Scientist: How does a nanobody grip a surface that is greasy in one spot and charged in the next? The target is a pentapeptide repeats family protein from Carnobacteriaceae, perhaps one domain of it. Its strands and loops set leucine, isoleucine and methionine among lysines, arginines and glutamates, so each binder side chain has to suit its own small patch. These are the two chains.

Target sequence: MKPIKKELPRIPKQLILADFDEIEDEAFYENCLFENCTLSNRQLDKVCFKHSRFINVTFENMTFHQLELLDVEFHKCNISNTEMIGVILHRSLLKGSKFVGCNFSEGMVLDTSFEDCFGNYSFFSYTTFKRVVFEATSLIESDFFEVKWQKLQFDQCNLDGANFMNTDLRGLDFSTSTFEKIALSFDLLKGCTINPQQSLVLVAALGVNIS
Starting nanobody: QVQLQESGGGLVMTGGSLRLSCAVSGRTDRINTYAWFRQAPGKEREFVSGMNLRSGSTYSADSVKDRFTISRDKTKNTVYLQMNSLKPEDTAVYYCAASRLSSDDLIDNEDLYQYWGQGTQVTVSS

A model of the two together, with the target as the first chain:
């Protein structure tokens, strides 16, 4: 599978150690390192993290409205069940991290990679992707309903039970990923790339009996 | 959810002026940035001018700096591009765009604009 050419996070060599103790609505963090800290039980509006790195950070029971994540990296983080509807994620990386049940719906995700992550039951419905890679990432029962995309790649992902209804699949390549079930719109399937085993799954989804 | 409709394009002589309008309708409560982009024949679409509603700042590409001014009438929910001292190289289709982005330093990145108009033609003759 050919790599997508995309921009990478712009993180300065020197970062300022920070924590979430004084976080409030409209907080702006730039050039920060958040390490081994937890943000819990908050609803925050218009927070922006820029040029920053998160290492072993946990979000517990968090809701963000109008969150901007610009040139950020998450390493070994747990942001599971975080609500961030309408998030902007630009030139960013999530690596070795969990976003199980995380809600990215109505998001805008550009030049971003999700590598070696666990994102089962995550929501990306109505999200726009431009130059985005999911690699070696578990996305069981994830929701990609009515996604708009340009250069979207799933490489070695588990997409079992994922929902791609109303998403144009032309040019999307599932052949290195796995699924035993997938929901998709038959009239949007033309031009999708699959492996032979996946063809049996899709034929069965059409109601064909396979013996 | 957000609709943008440009108007005011047309034919104008070198050195002339033209004002473009962009009527904005729909759900605008999350919009933080408006911009104008343009695309000349055979060229890539390029940033012209933008405004950040949160900071109040405006930005223009070097090629139109001091000649073009973006403004907004909040009451009419309309964004304008005032174009003065027009040159033949300003000939293009002009697009209005809107974004939820609140950051100033990415205002010229067209990939961060979710809503676009259909465009209006501006032709500058010698």
């Amino acid at each position: 599978m050919k790599p997508i050419k995309k921009e990478l996070p712009r993180i300065p060599k020197q970062l300022i150690l920070a924590d979430f103790d004084e976080i409030e609505d409209e907080a702006f963090y730039e050039n920060c390192l958040f390490e081994n800290c937890t943000l819990s039980n908050r609803q925050l509006d218009k927070v922006c993290f820029k040029h920053s790195r998160f290492i072993n950070v946990t979000f517990e029971n968090m809701t963000f409205h109008q969150l901007e994540l610009l040139d950020v990296e998450f390493h070994k983080c747990n942001i599971s069940n975080t609500e961030m509807i309408g998030v902007i994620l630009h030139r960013s990386l999530l690596k070795g991290s969990k976003f199980v049940g995380c809600n990215f719906s109505e998001g805008m995700v550009l030049d971003t990679s999700f590598e070696d992550c666990f994102g089962n039951y995550s929501f990306f419905s109505y999200t726009t992707f431009k130059r985005v890679v999911f690699e070696a990432t578990s996305l069981i029962e994830s929701d990609f309903f009515e996604v708009k995309w340009q250069k979207l790649q799933f490489d070695q992902c588990n997409l079992d039970g994922a929902n791609f209804m109303n998403t144009d699949l032309r040019g999307l390549d599932f052949s290195t990923s796995t699924f035993e079930k997938i929901a998709l719109s038959f009239d949007l399937l033309k031009g999708c790339t699959i492996n032979p085993q996946q063809s049996l799954v899709l034929v069965a989804a059409l109601g064909v009996n396979i013996s | 959810q957000v609709q943008l409709q440009e108007s005011g394009g047309g034919l104008v002589m070198t050195g002339g002026s033209l004002r473009l309008s962009c009527a904005v309708s729909g759900r605008t409560d999350r919009i933080n940035t408006y911009a104008w982009f343009r695309q000349a024949p055979g060229k890539e679409r390029e940033f012209v001018s933008g405004m950040n509603l949160r900071s109040g700042s405006t930005y223009s590409a070097d090629s139109v700096k001091d000649r073009f001014t973006i403004s907004r009438d909040k009451t009419k929910n309309t964004v304008y591009l005032q174009m003065n001292s027009l040159k033949p190289e300003d000939t293009a289709v002009y697009y209005c765009a809107a974004s939820r982005l609140s950051s100033d330093d990415l205002i010229d990145n067209e990939d961060l604009y979710q809503y676009w108009g259909q465009g209006t033609q501006v032709t500058v003759s010698s």

Colleague: Both are numbered straight along the chain. Structures and binding calls alike come from computation here; nothing has been measured. In the starting model, CDR3 does most of the work, with Arg30 and Arg54 of the binder reaching the target's Glu106 and Glu26.

Scientist: Take p.Leu101Ile/p.Ser102Gly first. The binder's Leu101 lies against the target's Ile88, and Ser102 hydrogen-bonds to Glu68 through both backbone and side chain. Is the pair predicted to make a better or a worse binder?

Colleague: Neither, by prediction; it stays comparable, so the starting design remains the reference. Ile101 touches the target's Leu70 as well as Ile88, while Gly102 keeps only the backbone hydrogen bond to Glu68. A little nonpolar contact probably offsets the lost polar one.

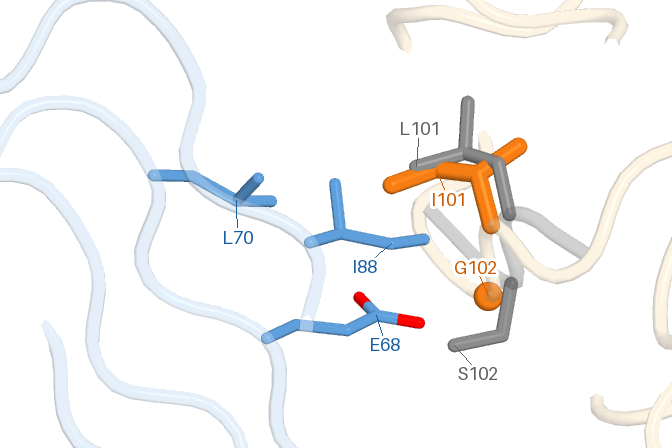
Close-up of p.Leu101Ile/p.Ser102Gly with the target's Glu68, Leu70 and Ile88; the old side chains are gray, the new ones orange and the target's residues blue. Each close-up shows one of several predicted models, with close polar atoms joined by dashes; some don't hold up in repeat predictions, and the text doesn't count them.

Scientist: Next, p.Arg100Leu/p.Leu112Tyr. Arg100's side chain hydrogen-bonds to the backbone of the target's Glu106, and Leu112 sits against His90 and Leu110. Would this likely compromise the hold?

Colleague: Yes, severely, according to the prediction, and the reference stands. The model can't place either new residue reliably. Leucine's side chain can't form arginine's hydrogen bond and tyrosine is bulkier than leucine, but the two effects can't be separated here.

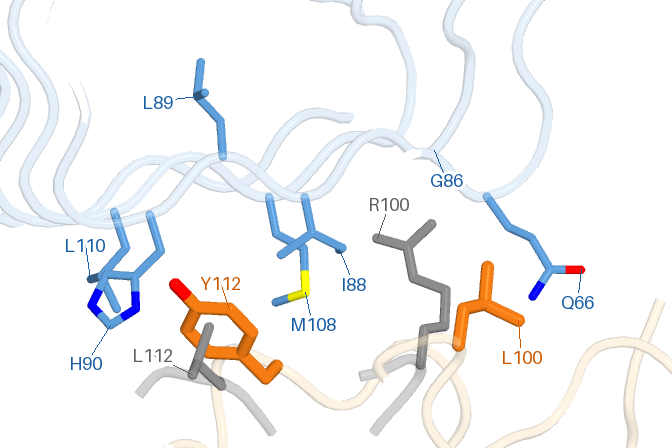
Close-up of p.Arg100Leu/p.Leu112Tyr with the target's Gln66, Gly86, Ile88, Leu89, His90, Met108 and Leu110.

Scientist: What about p.Asp105Ser/p.Tyr113Leu? Asp105 forms a salt bridge with the target's Lys50, and Tyr113 only grazes Met108. Is this mutant's predicted binding weaker than the reference's, or stronger?

Colleague: Weaker, by prediction, so it isn't carried forward. Ser105 still hydrogen-bonds to Lys50, but without a charge; Leu113 makes no lasting contact. Elsewhere, the binder's Arg30 swaps its salt bridge with Glu106 for contact with Gln66. Losing charge opposite a lysine is a plausible cause, though Leu113 may contribute.

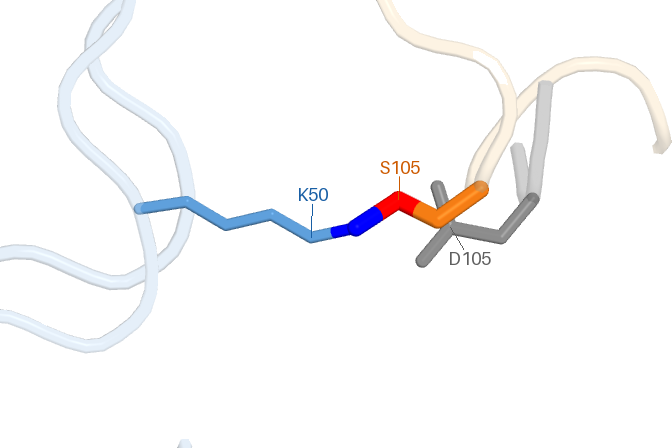
Close-up of p.Asp105Ser with the target's Lys50.

Scientist: Now a single mutation, p.Leu112Pro, at the residue resting on the target's His90 and Leu110. Is it likely to gain or lose affinity?

Colleague: Likely to lose a great deal of predicted affinity; the reference is unchanged. Pro112 has no dependable position in the model. Proline is smaller than leucine and stiffens the backbone, either of which could disturb this contact.

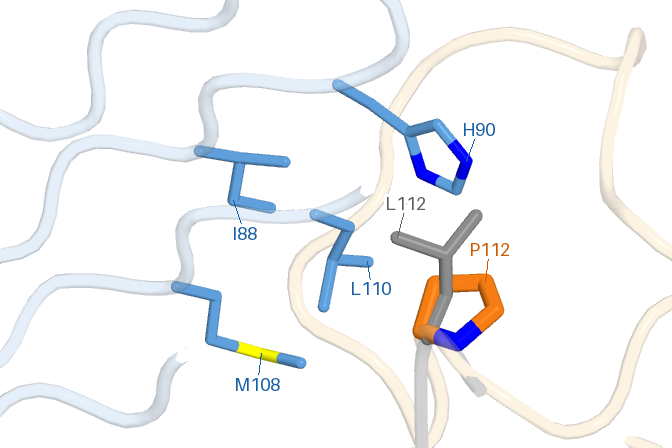
Close-up of p.Leu112Pro with the target's Ile88, His90, Met108 and Leu110.

Scientist: True or false: p.Asn32Thr/p.Asp105Glu is expected to cost the binder some of its binding? Asn32, in CDR1, lightly touches the target's Gln66, and Asp105 pairs with Lys50.

Colleague: True, and the predicted loss is large, so the reference holds its place. Neither new residue is placed with confidence. Glutamate keeps the negative charge but is longer, so length may matter opposite Lys50. With Thr32 changed too, that stays a guess.

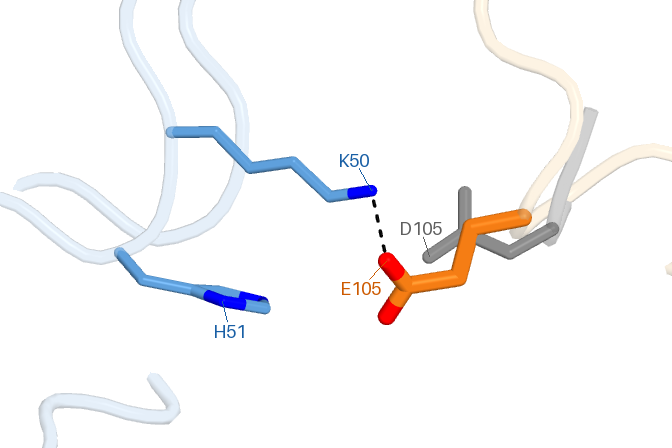
Close-up of p.Asp105Glu with the target's Lys50 and His51.

Scientist: Consider p.Ser103Gly/p.Leu106Lys. Ser103 hydrogen-bonds to the target's Lys50, and Leu106 rests on Leu70 and His90. Is a better binder predicted, or a worse one?

Colleague: A far worse one, by prediction, and it is set aside. The modelled positions of Gly103 and Lys106 can't be trusted. Glycine has no side chain to offer Lys50, and a lysine at 106 probably suits a neighborhood containing the target's Arg10 and Arg91 poorly. Which mutation matters more is unknown.

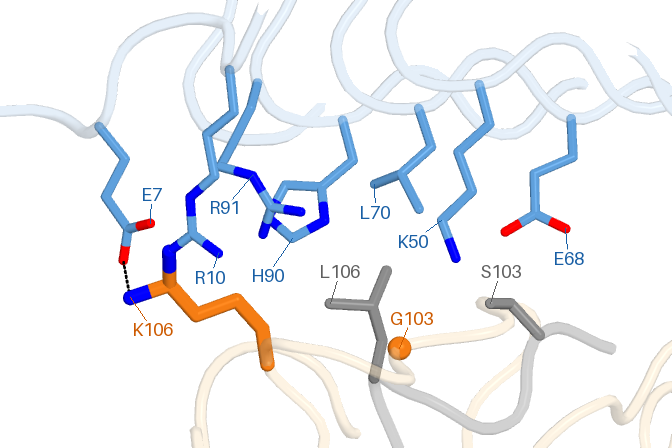
Close-up of p.Ser103Gly/p.Leu106Lys with the target's Glu7, Arg10, Lys50, Glu68, Leu70, His90 and Arg91.

Scientist: And p.Tyr113Arg/p.Gln114Met, at the end of CDR3? Tyr113 brushes the target's Met108, and Gln114 lies against that same methionine. Would the hold likely suffer?

Colleague: Yes, the hold is predicted to be far weaker, and the reference stays. Neither Arg113 nor Met114 settles into a pose worth reading. The old contacts are too modest to explain so large a drop, and the paired mutations hide its source.

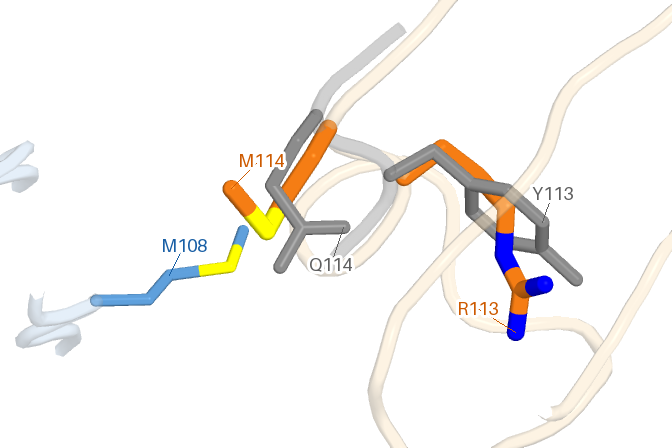
Close-up of p.Tyr113Arg/p.Gln114Met with the target's Met108.

Scientist: Then p.Leu101Lys/p.Gln114Leu. Leu101 covers the target's Ile88; Gln114 touches Met108. Is the predicted binding weaker than the reference's, or stronger?

Colleague: Weaker, by prediction; the reference is kept. Lys101 finds a salt bridge with the target's Glu68 but gives up Ile88, while Leu114 still meets Met108. The binder's Leu106 also loses His90. Perhaps the new charge pair doesn't repay the lost nonpolar contact, though Leu114 can't be ruled out.

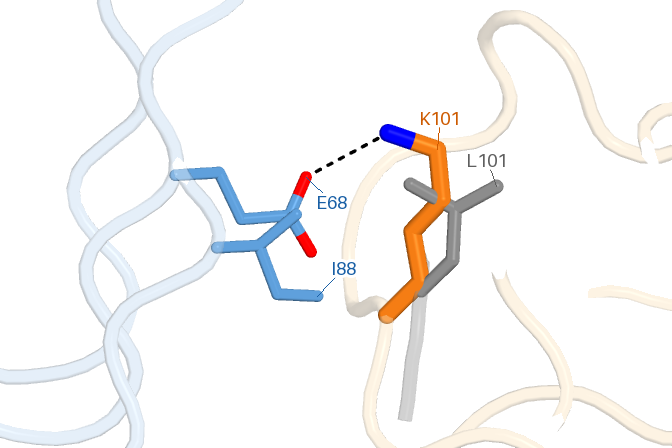
Close-up of p.Leu101Lys with the target's Glu68 and Ile88.

Scientist: Back to 112 with p.Leu112Ile, alone. The leucine there touches the target's His90 and Leu110. Is affinity likely to be gained or lost?

Colleague: Likely lost, and by a wide margin in the predictions, so Leu112 stays. Ile112 can't be placed reliably. Isoleucine is just as greasy and has the same number of atoms, but it branches closer to the backbone. Shape, not only greasiness, probably counts here.

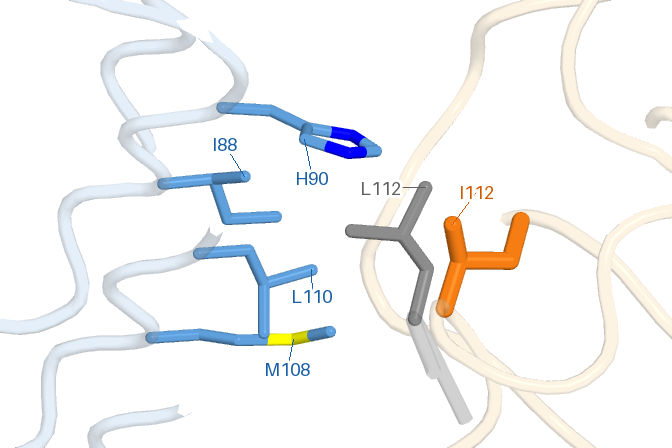
Close-up of p.Leu112Ile with the target's Ile88, His90, Met108 and Leu110.

Scientist: True or false: p.Leu106Arg/p.Leu112Tyr is expected to cost the binder some binding? Leu106 sits on the target's Leu70 and His90, Leu112 on His90 and Leu110.

Colleague: True; a plain loss is predicted, and the reference stands. The whole pose shifts. Arg106 pairs with the target's Glu7 but lies near the like-charged Arg10, Tyr112 has no steady partner, and the binder's Asp105 trades Lys50 for Arg10. Repulsion at 106 may contribute, but Tyr112 clouds the matter.

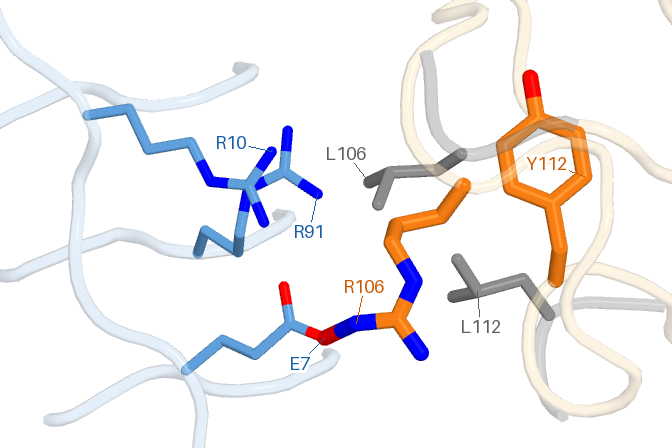
Close-up of p.Leu106Arg/p.Leu112Tyr, the old binder laid onto the new pose, with the target's Glu7, Arg10 and Arg91.

Scientist: Try the opposite charge at that position: p.Leu106Asp, alone, again replacing the leucine on Leu70 and His90. Is it predicted to be better or worse?

Colleague: A better binder, by prediction, and p.Leu106Asp enters the reference. Asp106 forms salt bridges with the target's Arg10 and Arg91. The binder's Arg54 also gains one with Glu68, while Leu112 lets go of Leu110. An acid facing two arginines is the likely reason.

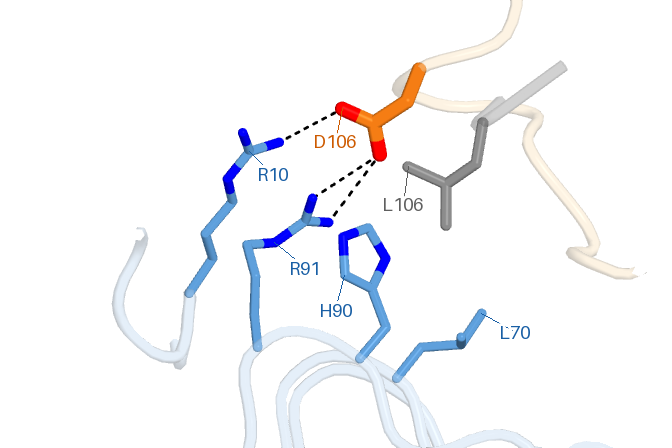
Close-up of p.Leu106Asp with the target's Arg10, Leu70, His90 and Arg91.

Scientist: On that new reference, p.Asp29Thr/p.Asn32Val in CDR1. Asp29 grazes the target's Gln66, and Asn32 grazes Glu68. Would this likely compromise the hold?

Colleague: Yes, the predicted hold is much weaker, and both old residues stay. Thr29 and Val32 have no reliable placement. Such faint contacts don't account for a loss of this size.

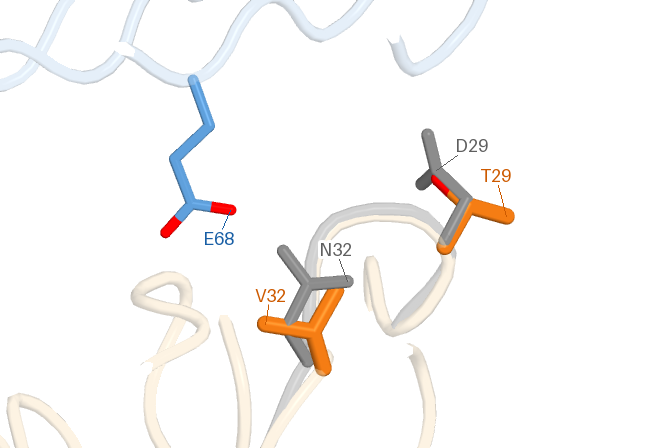
Close-up of p.Asp29Thr/p.Asn32Val, laid onto the earlier design's pose, with the target's Glu68.

Scientist: Does position 106 need the charge itself? p.Asp106Gln replaces the residue bridging the target's Arg10 and Arg91 with a neutral one. Is the predicted binding weaker or stronger?

Colleague: Weaker, by prediction, so Asp106 remains. Gln106 hydrogen-bonds to the target's His90 and Arg91, and the binder's Asp105 picks up both arginines. Still, Asp111 loses its salt bridge with Arg131, and Arg54 its contact with Lys46. Glutamine has no charge to offer the arginines, which probably hurts.

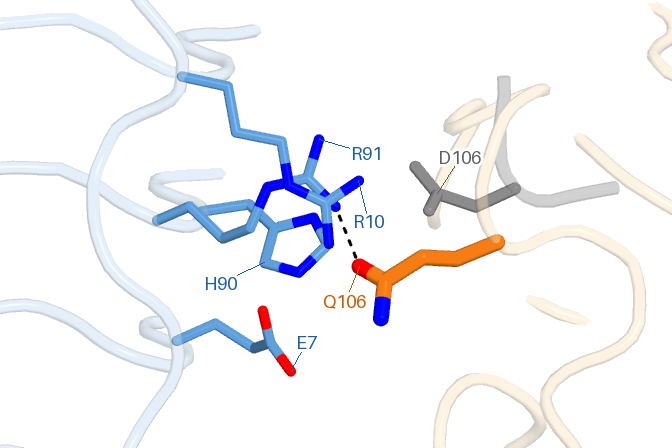
Close-up of p.Asp106Gln with the target's Glu7, Arg10, His90 and Arg91.

Scientist: What of p.Arg100Leu/p.Asp106Tyr? In this reference, Arg100's side chain hydrogen-bonds to the backbone of the target's Gly86 and Glu106 and lies along Ile88 and Met108. Asp106 holds Arg10 and Arg91. Is affinity likely to be gained or lost?

Colleague: Heavily lost, by prediction; neither mutation is kept. Both new residues lack a trustworthy pose. The pair removes a hydrogen-bonding arginine and an acid at once, which may explain the drop without saying which counts more.

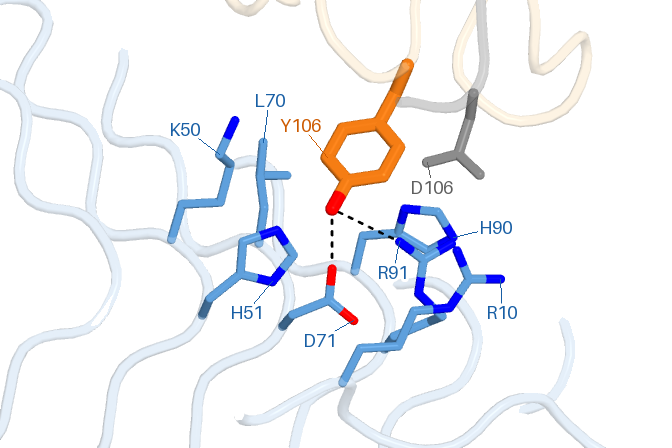
Close-up of p.Asp106Tyr with the target's Arg10, Lys50, His51, Leu70, Asp71, His90 and Arg91.

Scientist: True or false: p.Arg27Leu/p.Asp106Ser is expected to cost binding? Arg27, in CDR1, forms a salt bridge with the target's Glu106, and Asp106 bridges Arg10 and Arg91.

Colleague: True, with a large predicted loss, and the reference is unchanged. Leu27 finds no steady partner, and Ser106 keeps just a hydrogen bond to Arg91. The binder's Asp105 turns to Arg10 but ends up near the target's Asp71, a like charge. Lost charge pairing at both sites is the likely cause, in unknown proportions.

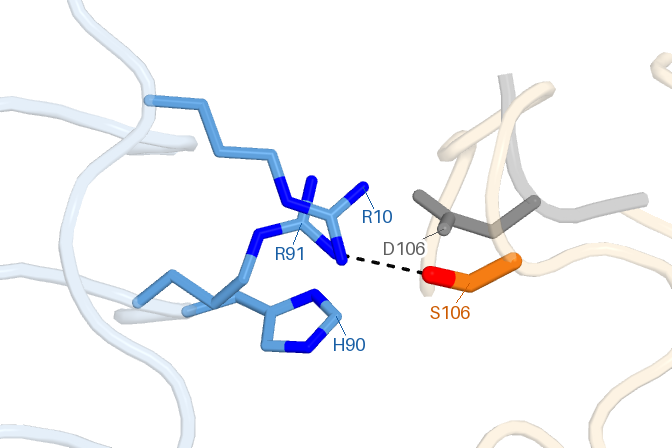
Close-up of p.Asp106Ser with the target's Arg10, His90 and Arg91.

Scientist: Now p.Leu101Val/p.Ser103Thr. Leu101 touches the target's Ile88, His90 and Met108, while Ser103 has no steady contact in this reference. Is the mutant predicted to be better or worse?

Colleague: Better, the predictions say, and both mutations join the reference. Val101 keeps only Ile88, but Thr103 hydrogen-bonds to the target's Glu68 through backbone and side chain and touches Leu70. Arg54 loses its salt bridge with Glu68. Threonine's mix of hydroxyl and methyl may suit this spot, though the pair was never split.

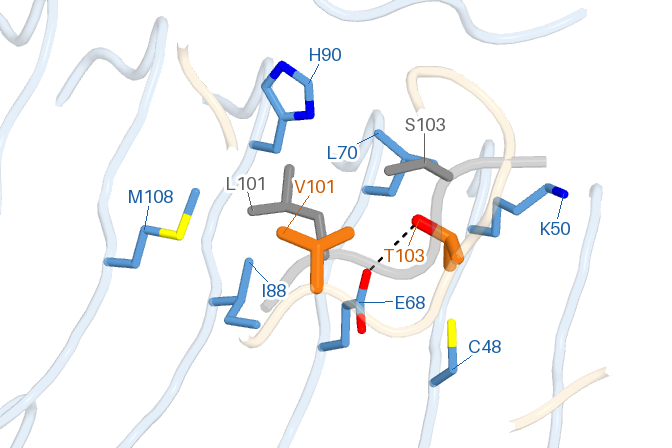
Close-up of p.Leu101Val/p.Ser103Thr with the target's Cys48, Lys50, Glu68, Leu70, Ile88, His90 and Met108.

Scientist: With those in place, p.Asn32Arg on its own, where Asn32 merely skims the target's Gln66. Would it likely compromise the hold?

Colleague: Yes, the predicted hold is weaker, so Asn32 stays. Yet Arg32 gains a salt bridge with the target's Glu68 and hydrogen bonds to Gln66. Meanwhile Thr103 loses its backbone hydrogen bond to Glu68, and Arg54 loses those to the backbone of Glu26 and Lys46. Those losses may outweigh the gains, but the contacts don't settle it.

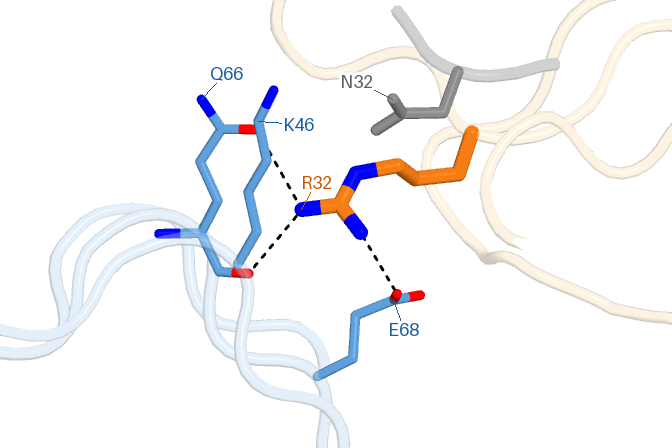
Close-up of p.Asn32Arg with the target's Lys46, Gln66 and Glu68.

Scientist: And p.Ser102Phe/p.Gln114Glu? Ser102 hydrogen-bonds to the target's Glu68 through backbone and side chain; Gln114 lies on Met108. Is the predicted binding weaker or stronger?

Colleague: Stronger, by prediction, and both mutations are adopted. Phe102 spreads over the target's Lys46, Val47, Cys48, Gln66 and Glu68 and keeps the backbone hydrogen bond, while Glu114 still touches Met108. The large aromatic surface is the likelier source, but nothing isolates it from Glu114.

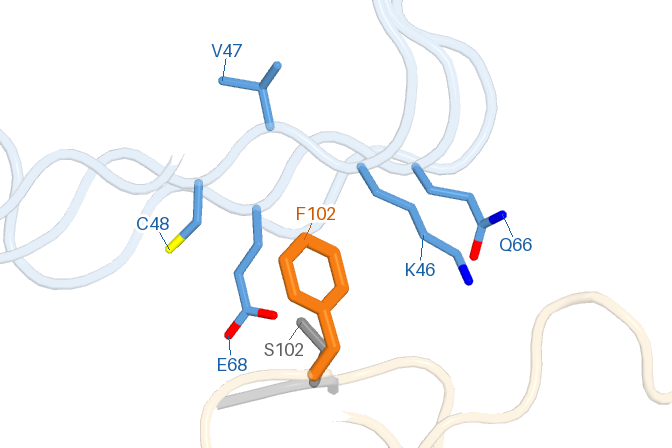
Close-up of p.Ser102Phe with the target's Lys46, Val47, Cys48, Gln66 and Glu68.

Scientist: So which design stands as the overall best?

Colleague: This last mutant, carrying p.Leu101Val/p.Ser102Phe/p.Ser103Thr/p.Leu106Asp/p.Gln114Glu. It is predicted to bind far better than the starting nanobody, through a confidently modelled interface.

Final design: QVQLQESGGGLVMTGGSLRLSCAVSGRTDRINTYAWFRQAPGKEREFVSGMNLRSGSTYSADSVKDRFTISRDKTKNTVYLQMNSLKPEDTAVYYCAASRVFTDDDIDNEDLYEYWGQGTQVTVSS

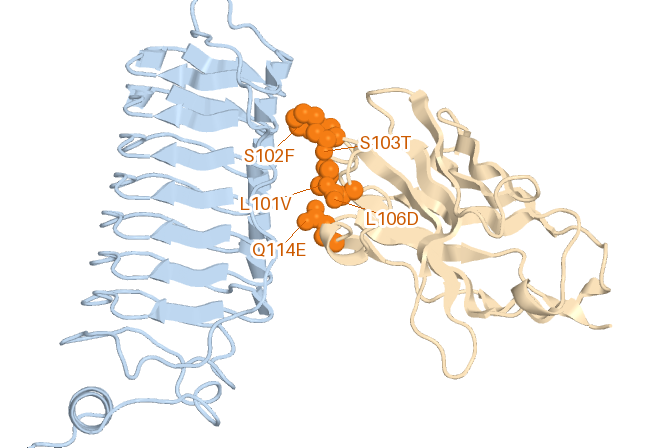
The whole final complex, with the target in pale blue, the binder in pale orange and the side chains that differ from the start as orange spheres.

Scientist: What, then, does this target want from a binder?

Colleague: The predictions favor a CDR3 that matches charge and shape patch by patch. The clearest lesson is at 106: aspartate, facing the target's Arg10 and Arg91, beats leucine and glutamine in single swaps. Lysine, arginine, tyrosine and serine fare badly there too, though only in pairs. Position 112 wants leucine against His90 and Leu110; proline and isoleucine each fail alone in the predictions.

Scientist: And the rest?

Colleague: With more doubt, since those mutations came in pairs, 105 favors aspartate for Lys50, 103 threonine for Glu68 and Leu70, and 102 a broad aromatic. Position 101 favors a compact nonpolar residue on Ile88, not lysine. Arginine looks worth keeping at 100 and 27, as does Asn32, where even a well-connected arginine is predicted to weaken binding. Glu114 is acceptable on Met108. Avoid positive charge near Arg10 and Arg91, and don't take a new salt bridge as proof of a gain.